# What a nanobody needs at one face of a lipocalin-like protein

The target was a bacterial lipocalin-like domain-containing protein, possibly one domain of a longer chain. The binder was a nanobody, a single antibody domain that usually meets its target through three loops, CDR1, CDR2 and CDR3. Residues are numbered straight along each chain as shown, not by an antibody scheme.

Target sequence: MGPATMRKVMVCAAALAMALGSAVDAQAQDPSHRFGKWQMESDNPPPFINIMTYEPWGDGGMSITVESTNARGQDNAWGYDTMFDGEFREVWGQENAQTAVEWVNERTTRISNMRNGRVTQVIINTLSEDGNTISNEYVRLDENGKITGVGHAVYRRISQ

Starting binder sequence: QVQLVESGGGLVRPGGSLRLSCAASGSIRSIYQMGWYRQAPGKQRELVARINDDGSTDYADSVKGRFTISRDNAKNAVYLQMNSLKPEDTAVYYCNAIILTDTWGRYWGQGTQVTVSS

Here is the predicted structure of the unmutated complex.
């Protein structure tokens, strides 16, 4: 669940002052640092491959396409768009799936994956300081919102 | 195998108009999205406009009010009406589509040159 979409919520005076100090400027939250193609690091042998492509979308947003081939050589693709606003949008190529994305800080986003009306996974996606790797932490949730597992993947930039 | 075929590019004076067309052909089961991207020399490719199967659209701010995207689902075609063209619109324009064949995929046309010059 992505509860942090209300950025303008009024808080008590002390909390308001602290919230103003934590704001990240528009330059620090710049999706263009992710644009390009990214290959998942994996010990799986060919034909396994997973390529994530980030492209501009709308004004200040991002479009994501994931193209993969499994060990049996079967191809698949899916993707979605985001304005980094915590709003769920349809995932093409997956049944009954929606995704919301929001900034955590200048290099980290929170990705909430909803299936059949329930958030089943949260991904903490972190761009490295040098801009050439993305680390994903996959947090799986049960129907009560409890964490049932954490996975990990690294993507390496293969083109701008 | 899917092909996207663009047409309608060319040379036009500032303030003029062009209409781009793109048709998808091949073993197509459905088309989620069709659209247009452009790439000017020395720049990254950028979205111009796109239209989903439910008719919803998205436009780059630089073209809003001047460009109109439309779609003919019976012909698997997308169109871009470009009015009030400026030299800054000079680019190669690429048709793009998200298409289900046996699997989902994103497909690109070969591009068509649009040049806006006196």
């Amino acid at each position: 669940m992505g509860p942090a979409t209300m950025r303008k919520v009024m808080v008590c005076a002390a909390a308001l002052a602290m919230a103003l100090g934590s704001a990240v400027d528009a330059q620090a939250q710049d999706p263009s640092h992710r644009f390009g193609k990214w290959q998942m690091e994996s010990d799986n042998p060919p034909p396994f491959i997973n390529i994530m492509t980030y492209e501009p979308w709308g004004d200040g947003g991002m479009s994501i396409t994931v193209e993969s081939t499994n060990a049996r050589g079967q191809d698949n693709a899916w993707g979605y768009d985001t304005m980094f606003d915590g709003e769920f949008r349809e995932v093409w190529g997956q049944e009954n799936a929606q995704t919301a994305v929001e900034w955590v800080n200048e290099r980290t986003t929170r990705i909430s994956n909803m299936r059949n009306g329930r958030v089943t996974q949260v991904i903490i996606n972190t761009l490295s300081e040098d801009g050439n790797t993305i680390s994903n932490e996959y947090v799986r949730l049960d129907e009560n919102g409890k964490i049932t597992g954490v996975g990990h993947a690294v993507y390496r930039r293969i083109s701008q | 195998q899917v092909q996207l075929v663009e047409s309608g590019g060319g040379l036009v004076r500032p303030g003029g108009s062009l209409r781009l067309s793109c048709a998808a052909s091949g073993s197509i089961r459905s088309i989620y999205q069709m659209g247009w991207y452009r790439q000017a020399p020395g720049k990254q490719r950028e979205l111009v406009a796109r239209i989903n199967d439910d008719g919803s659209t998205d436009y780059a701010d630089s073209v809003k009010g001047r460009f109109t995207i439309s779609r003919d689902n019976a012909k698997n075609a997308v169109y871009l009406q470009m009015n009030s063209l400026k030299p800054e619109d000079t680019a190669v324009y690429y048709c793009n589509a998200i298409i289900l064949t046996d699997t989902w995929g994103r497909y690109w046309g070969q591009g068509t040159q649009v040049t806006v010059s006196s």

Nothing here was measured in a laboratory: the structures are computed, and each effect was called from a structure prediction model's interface score.

The starting design had no reliable placement on the target, so its contacts could not be read. It was the first template. Each mutant was compared with the template of the moment and replaced it only if predicted to be better.

## 1. R50->E + I98->L

Taken on its own, the R50->E + I98->L mutant may well bind the target less tightly than the template, by prediction. The template stayed as it was.

R50 sat in CDR2 and I98 in CDR3. The first mutation reversed a charge, while the second exchanged one greasy side chain for another of similar size. Neither the template nor the mutant was placed reliably, so the contacts could not explain the loss.

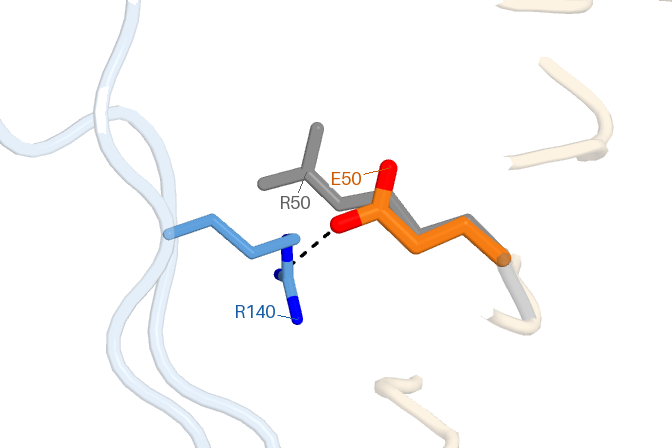
Close-up of R50->E with target residue R140; the old side chain is gray, the new one orange and the target blue, with the old binder laid onto the new pose. Here and below, any dashes link polar atoms that lie close in one sampled model; a bond that most other predictions lack is treated as absent in the text.

## 2. Q33->R + G105->V

Q33->R + G105->V binding outlook: likely positive, with a large predicted gain. Both mutations entered the template.

Position 33 was in CDR1 and position 105 in CDR3. Neither had a readable contact before. Afterwards R33 formed a salt bridge with the target's D81 and a hydrogen bond to S63, while V105 lay against D75. The new pairing of opposite charges at D81 probably helped, though the two mutations were not separated.

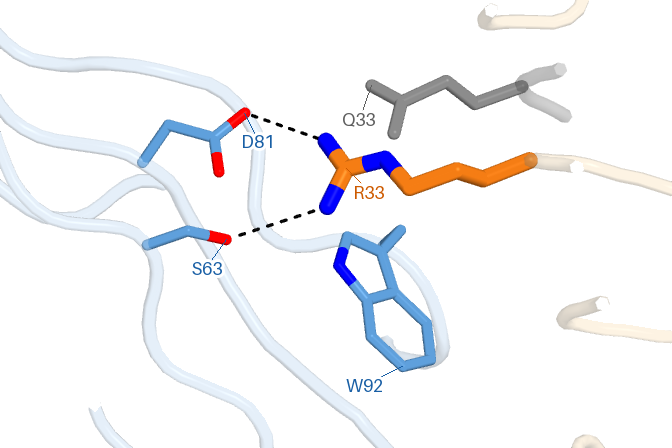
Close-up of Q33->R with target residues S63, D81 and W92.

## 3. L100->K + T101->V

Scored: L100->K + T101->V. Predicted verdict: a gain. Both mutations were carried forward.

These neighbors in CDR3 traded character: a greasy leucine became a charged lysine, and a polar threonine became a greasy valine. None of the four side chains held a steady contact with the target, so the interface offered no explanation for the improvement.

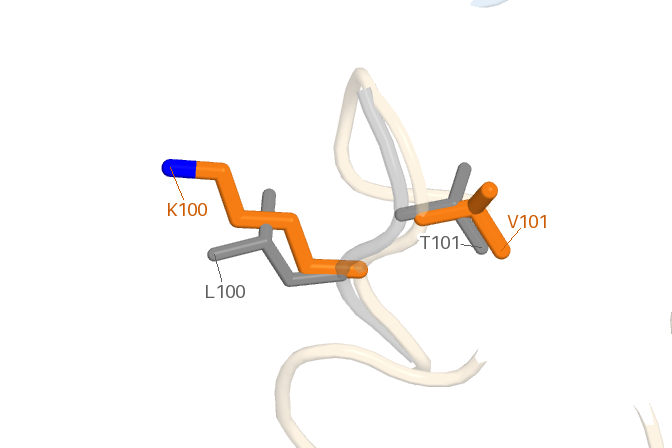
Close-up of L100->K and T101->V, with no target residue close enough to be drawn.

## 4. N52->T + D54->S

Per the model, N52->T + D54->S probably lowers affinity for the target. The template was kept.

Both positions were in CDR2. The pair removed an amide and a negative charge, leaving two small hydroxyl side chains. No steady target contact was seen at either position, before or after, so the cause stayed open.

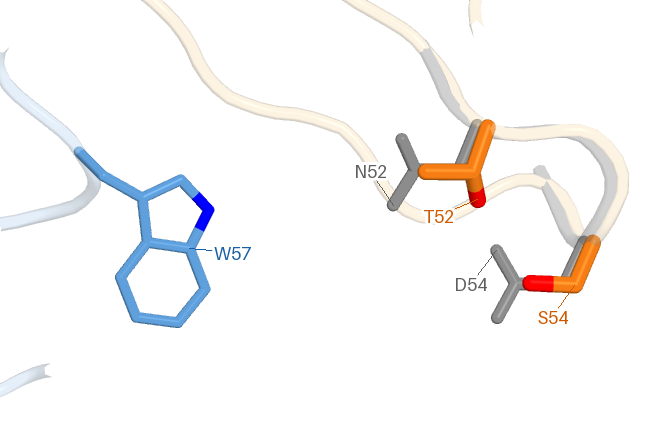
Close-up of N52->T and D54->S with target residue W57.

## 5. N52->K + I98->F

Entry type: mutant. Change: N52->K + I98->F. Predicted verdict: destabilizing for binding. Neither mutation was kept.

In this comparison the template's contacts could be read. I98 in CDR3 rested on the target's W92, and N52 in CDR2 had no steady partner. In the mutant, K52 formed a salt bridge with D81, and F98 spread over T65, E67, A77 and W92. R33 also gained a hydrogen bond to T65, T103 reached N76, and the backbone of W104 hydrogen-bonded to N76.

Yet R106 in CDR3 lost its salt bridge with E55 and its hydrogen bond to T65. Losing that charge pair may have outweighed the new contacts.

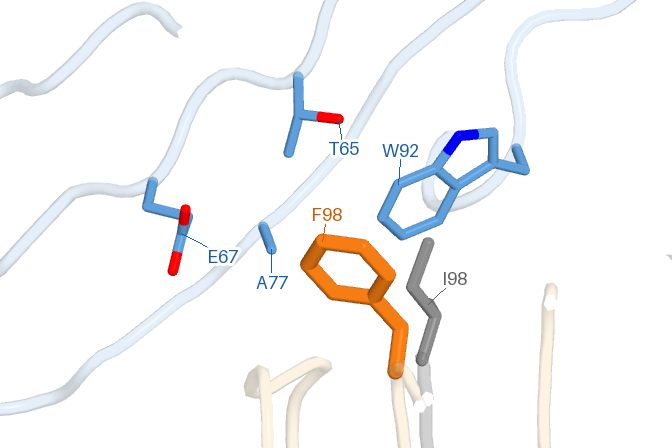
Close-up of I98->F with target residues T65, E67, A77 and W92.

## 6. D58->Y + W104->Y

Taken on its own, the D58->Y + W104->Y mutant may well bind the target less tightly than the template, the model suggested. The template did not change.

D58 in CDR2 had touched W57 and hydrogen-bonded to the backbone of G58 on the target. Y58 lay against P56 instead. In CDR3, Y104 kept the backbone pairing with A77 and the contact with G93, and added A77 and W92 to its packing. R106 exchanged its salt bridge with E55 for one with E67.

The lost hydrogen bond from D58 is one plausible reason for the decline, but the shared change leaves it unproven.

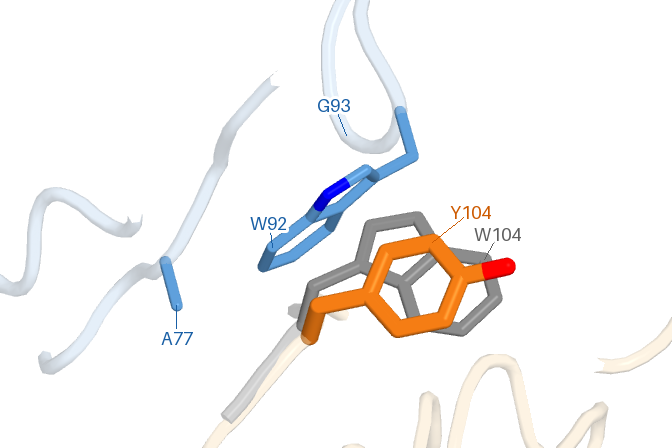
Close-up of W104->Y with target residues A77, W92 and G93.

## 7. Y32->W + T103->K

Y32->W + T103->K binding outlook: likely negative, with a large predicted loss. The template remained in place.

Y32 in CDR1 had rested against W92, and T103 in CDR3 had hydrogen-bonded to the backbone of D75. The mutant had no reliable placement, so neither new side chain could be assigned a contact. Both replacements were larger than the originals, and the added bulk may have been hard to accommodate.

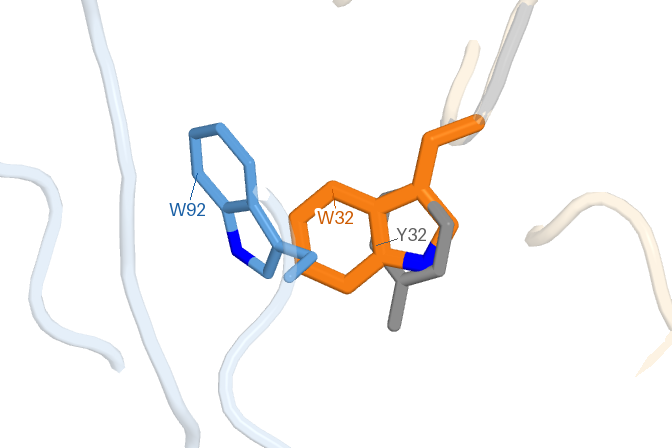
Close-up of Y32->W with target residue W92, the mutant laid onto the earlier design's pose.

## 8. I98->V + R106->Q

Scored: I98->V + R106->Q. Predicted verdict: a large loss. The mutant was dropped.

V98, slightly smaller than isoleucine, still touched W92. The clearer change was at R106, which had formed a salt bridge with E55, hydrogen-bonded to T65 and lain against E67. Q106 kept the contact with E67 and added a hydrogen bond there, but being uncharged, it could not form a salt bridge. That loss probably contributed.

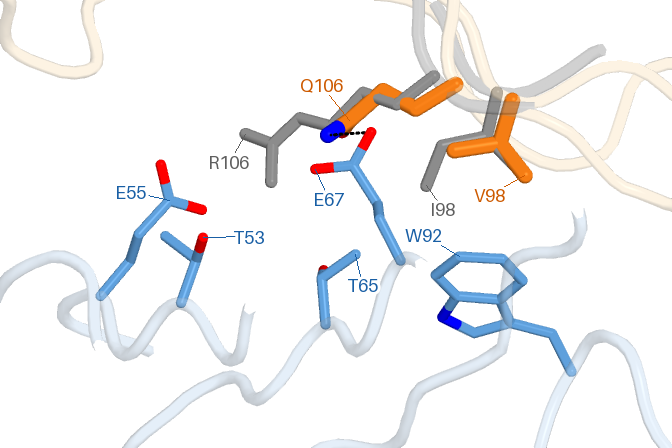
Close-up of R106->Q and I98->V with target residues T53, E55, T65, E67 and W92.

## 9. W104->N + R106->K

Per the model, W104->N + R106->K probably lowers affinity for the target, and by a large amount. The template stayed.

N104 gave up the broad aromatic surface and kept only slight contact with A77 and G93. K106 was still positive, but it met T65 only at the margin and no longer paired with E55. Contacts from T103 and V105 to D75 also disappeared, while Y32 gained a hydrogen bond to D81. A positive charge at 106 was apparently not enough when it failed to engage E55.

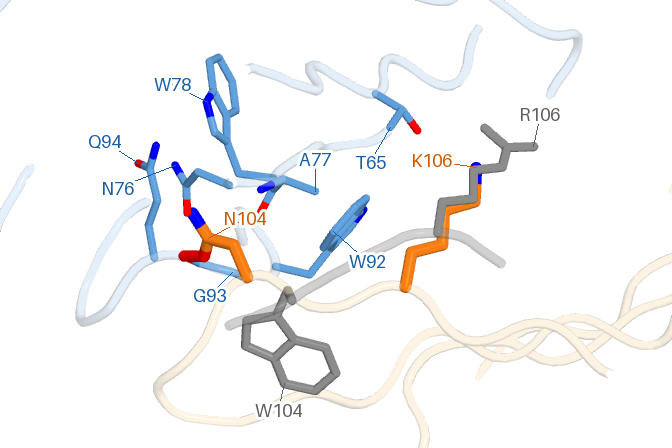
Close-up of W104->N and R106->K with target residues T65, N76, A77, W78, W92, G93 and Q94.

## 10. Y32->F + R33->L

Entry type: mutant. Change: Y32->F + R33->L. Predicted verdict: strongly destabilizing for binding. Neither mutation was adopted.

The first mutation removed only a hydroxyl group from the ring that met W92. The second removed the positive charge that had paired with D81, along with the hydrogen bond to S63. The mutant had no reliable placement. Leucine cannot replace arginine's charge, a likely part of the problem, but the effect of Y32->F was not isolated.

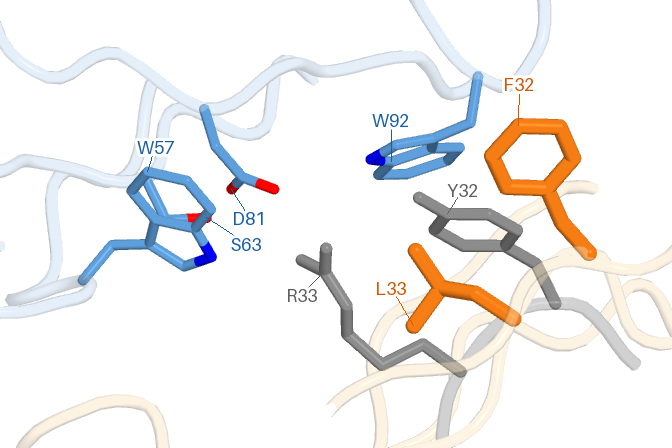
Close-up of R33->L and Y32->F with target residues W57, S63, D81 and W92.

## 11. Y32->W + D58->L

Taken on its own, the Y32->W + D58->L mutant may well bind the target far less tightly than the template, again by prediction. The template was retained.

Here the CDR1 tyrosine facing W92 and the CDR2 aspartate facing W57 and G58 changed together. No reliable contacts could be read for W32 or L58. Leucine cannot make the side-chain hydrogen bond that D58 had made to the backbone of G58, which may have contributed.

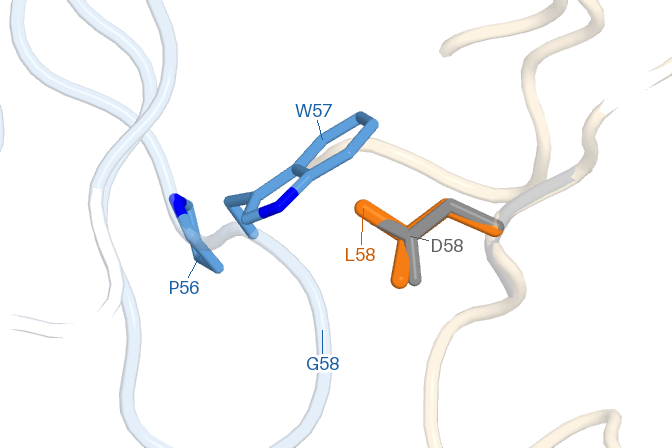
Close-up of D58->L with target residues P56, W57 and G58, the mutant laid onto the earlier design's pose.

## 12. R50->G + I98->W

R50->G + I98->W binding outlook: likely negative, with a large predicted loss. The template was unchanged.

R50 now had readable contacts: a salt bridge with E55, a hydrogen bond to the backbone of P56, and packing against W57. Glycine has no side chain to supply any of these. At 98, tryptophan was much larger than the isoleucine that had met W92. The mutant had no reliable placement, and the missing arginine was probably one reason.

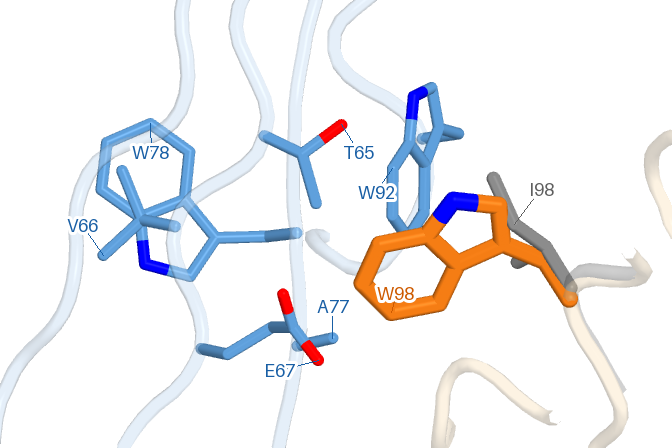
Close-up of I98->W with target residues T65, V66, E67, A77, W78 and W92, the mutant laid onto the earlier design's pose.

## 13. W104->F + V105->L

Scored: W104->F + V105->L. Predicted verdict: a gain. Both mutations entered the template.

F104 lost the backbone pairing with A77 but touched W92 as well as G93. L105, one carbon larger than valine, extended from D75 to N76. T103 lost its hydrogen bond to the backbone of D75. The wider greasy contact may have made up for the lost hydrogen bonds, though the share of each mutation is unknown.

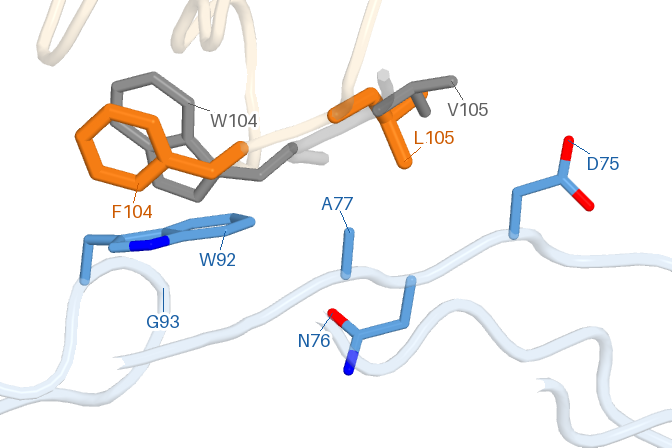
Close-up of W104->F and V105->L with target residues D75, N76, A77, W92 and G93.

## 14. Y32->G + F104->Y

Per the model, Y32->G + F104->Y probably lowers affinity for the target, by a large amount. The template was kept.

G32 had no steady target contact, so the aromatic packing of Y32 on W92 was gone. Y104 still touched W92 and G93 and regained the backbone pairing with A77, and R33 gained a hydrogen bond to S63. Those additions did not rescue the prediction, and the missing ring at 32 is a likely reason.

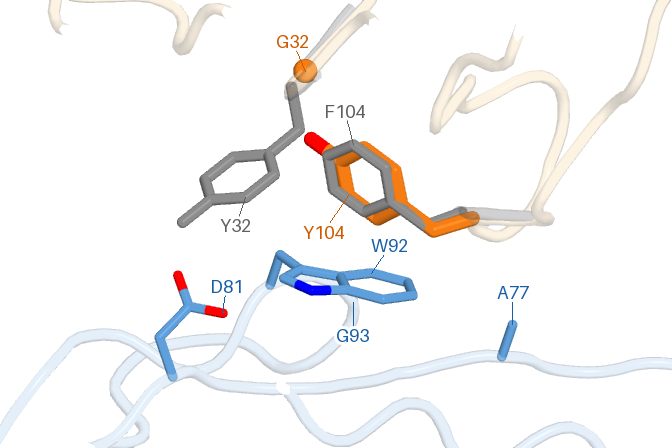
Close-up of F104->Y and Y32->G with target residues A77, D81, W92 and G93.

## 15. F104->Y + L105->Q

Entry type: mutant. Change: F104->Y + L105->Q. Predicted verdict: destabilizing for binding. The template held.

Y104 kept the contacts with W92 and G93. Q105, polar where leucine had been greasy, made only marginal contact with D75 and A77 in place of the packing on D75 and N76. The weaker contact at 105 may explain the decline, but a cost from the added hydroxyl at 104 cannot be excluded.

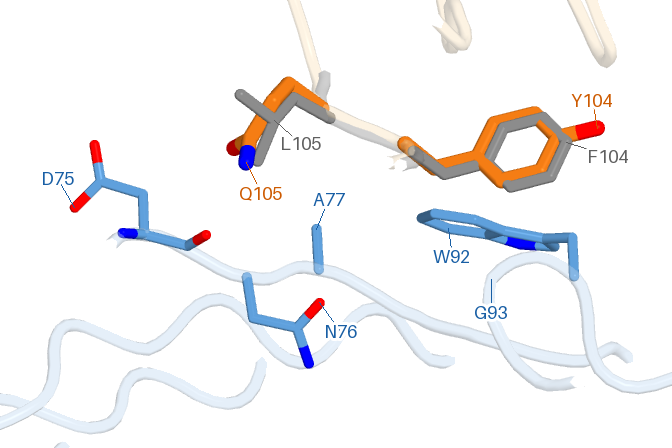
Close-up of F104->Y and L105->Q with target residues D75, N76, A77, W92 and G93.

## 16. R33->F + F104->Y

Taken on its own, the R33->F + F104->Y mutant may well bind the target far less tightly than the template, according to the model. Neither mutation was carried forward.

R33 had formed the salt bridge with D81, which an uncharged phenylalanine cannot make. The mutant had no reliable placement, so no contact could be assigned to F33 or Y104. The lost charge probably mattered.

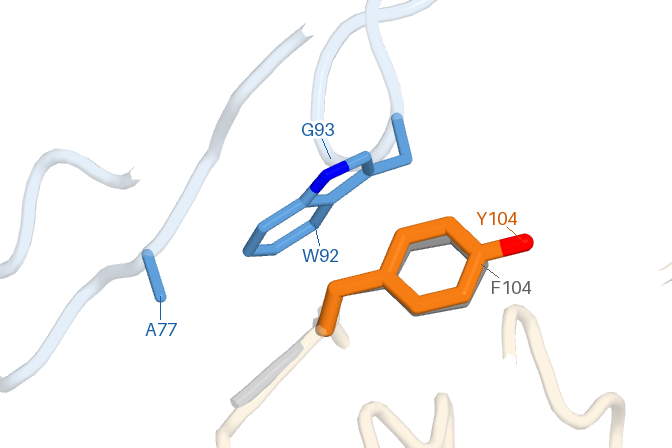
Close-up of F104->Y with target residues A77, W92 and G93.

## The final design and its lessons

The best design was the template set by W104->F + V105->L. Against the start it carried R33, K100, V101, F104 and L105, and its predicted improvement was large.

Final binder sequence: QVQLVESGGGLVRPGGSLRLSCAASGSIRSIYRMGWYRQAPGKQRELVARINDDGSTDYADSVKGRFTISRDNAKNAVYLQMNSLKPEDTAVYYCNAIIKVDTFLRYWGQGTQVTVSS

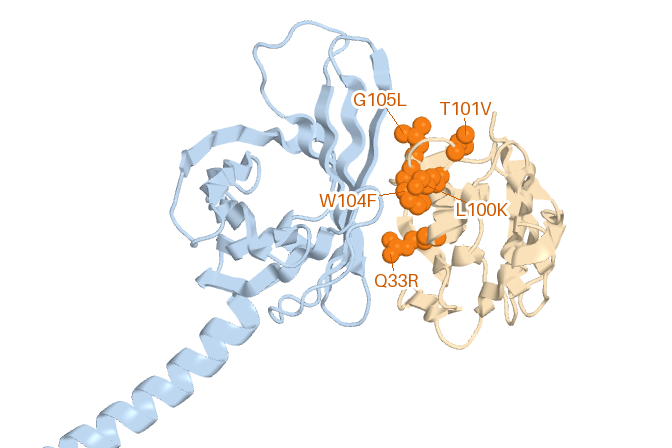
The whole final complex, with the target pale blue, the binder pale orange and side chains that differ from the start shown as orange spheres.

The predictions favored positive side chains facing the target's acidic residues. R33 paired with D81, while R50 and R106 both paired with E55. Every mutant that changed one of these three arginines was predicted to be worse, although each carried a second mutation. At 106 even lysine did not serve, so arginine looks like the safer choice there.

They also favored a greasy and aromatic patch around W92: Y32, I98 and F104. At 32, tryptophan, phenylalanine and glycine all came with large predicted losses, always in pairs. At 98, leucine, valine, phenylalanine and tryptophan did no better in their pairs, so isoleucine is worth keeping. At 104, phenylalanine belonged to the best design, asparagine to a poor one, and tyrosine never to an improved one. Beside them, leucine at 105 suited D75 and N76 better than glutamine seemed to.

D58 is worth keeping for its hydrogen bond to the backbone of G58, since tyrosine and leucine there both appeared in weaker mutants. In the framework, Y37 met E55 and Q44 touched Q160, but neither was varied. K100 and V101 came with a gain that no contact explained, so they offer no clear rule.

For this target, the predictions advise against removing or reversing the arginine charges, stripping the ring from 32 or 104, or judging a mutation by its number of new contacts alone.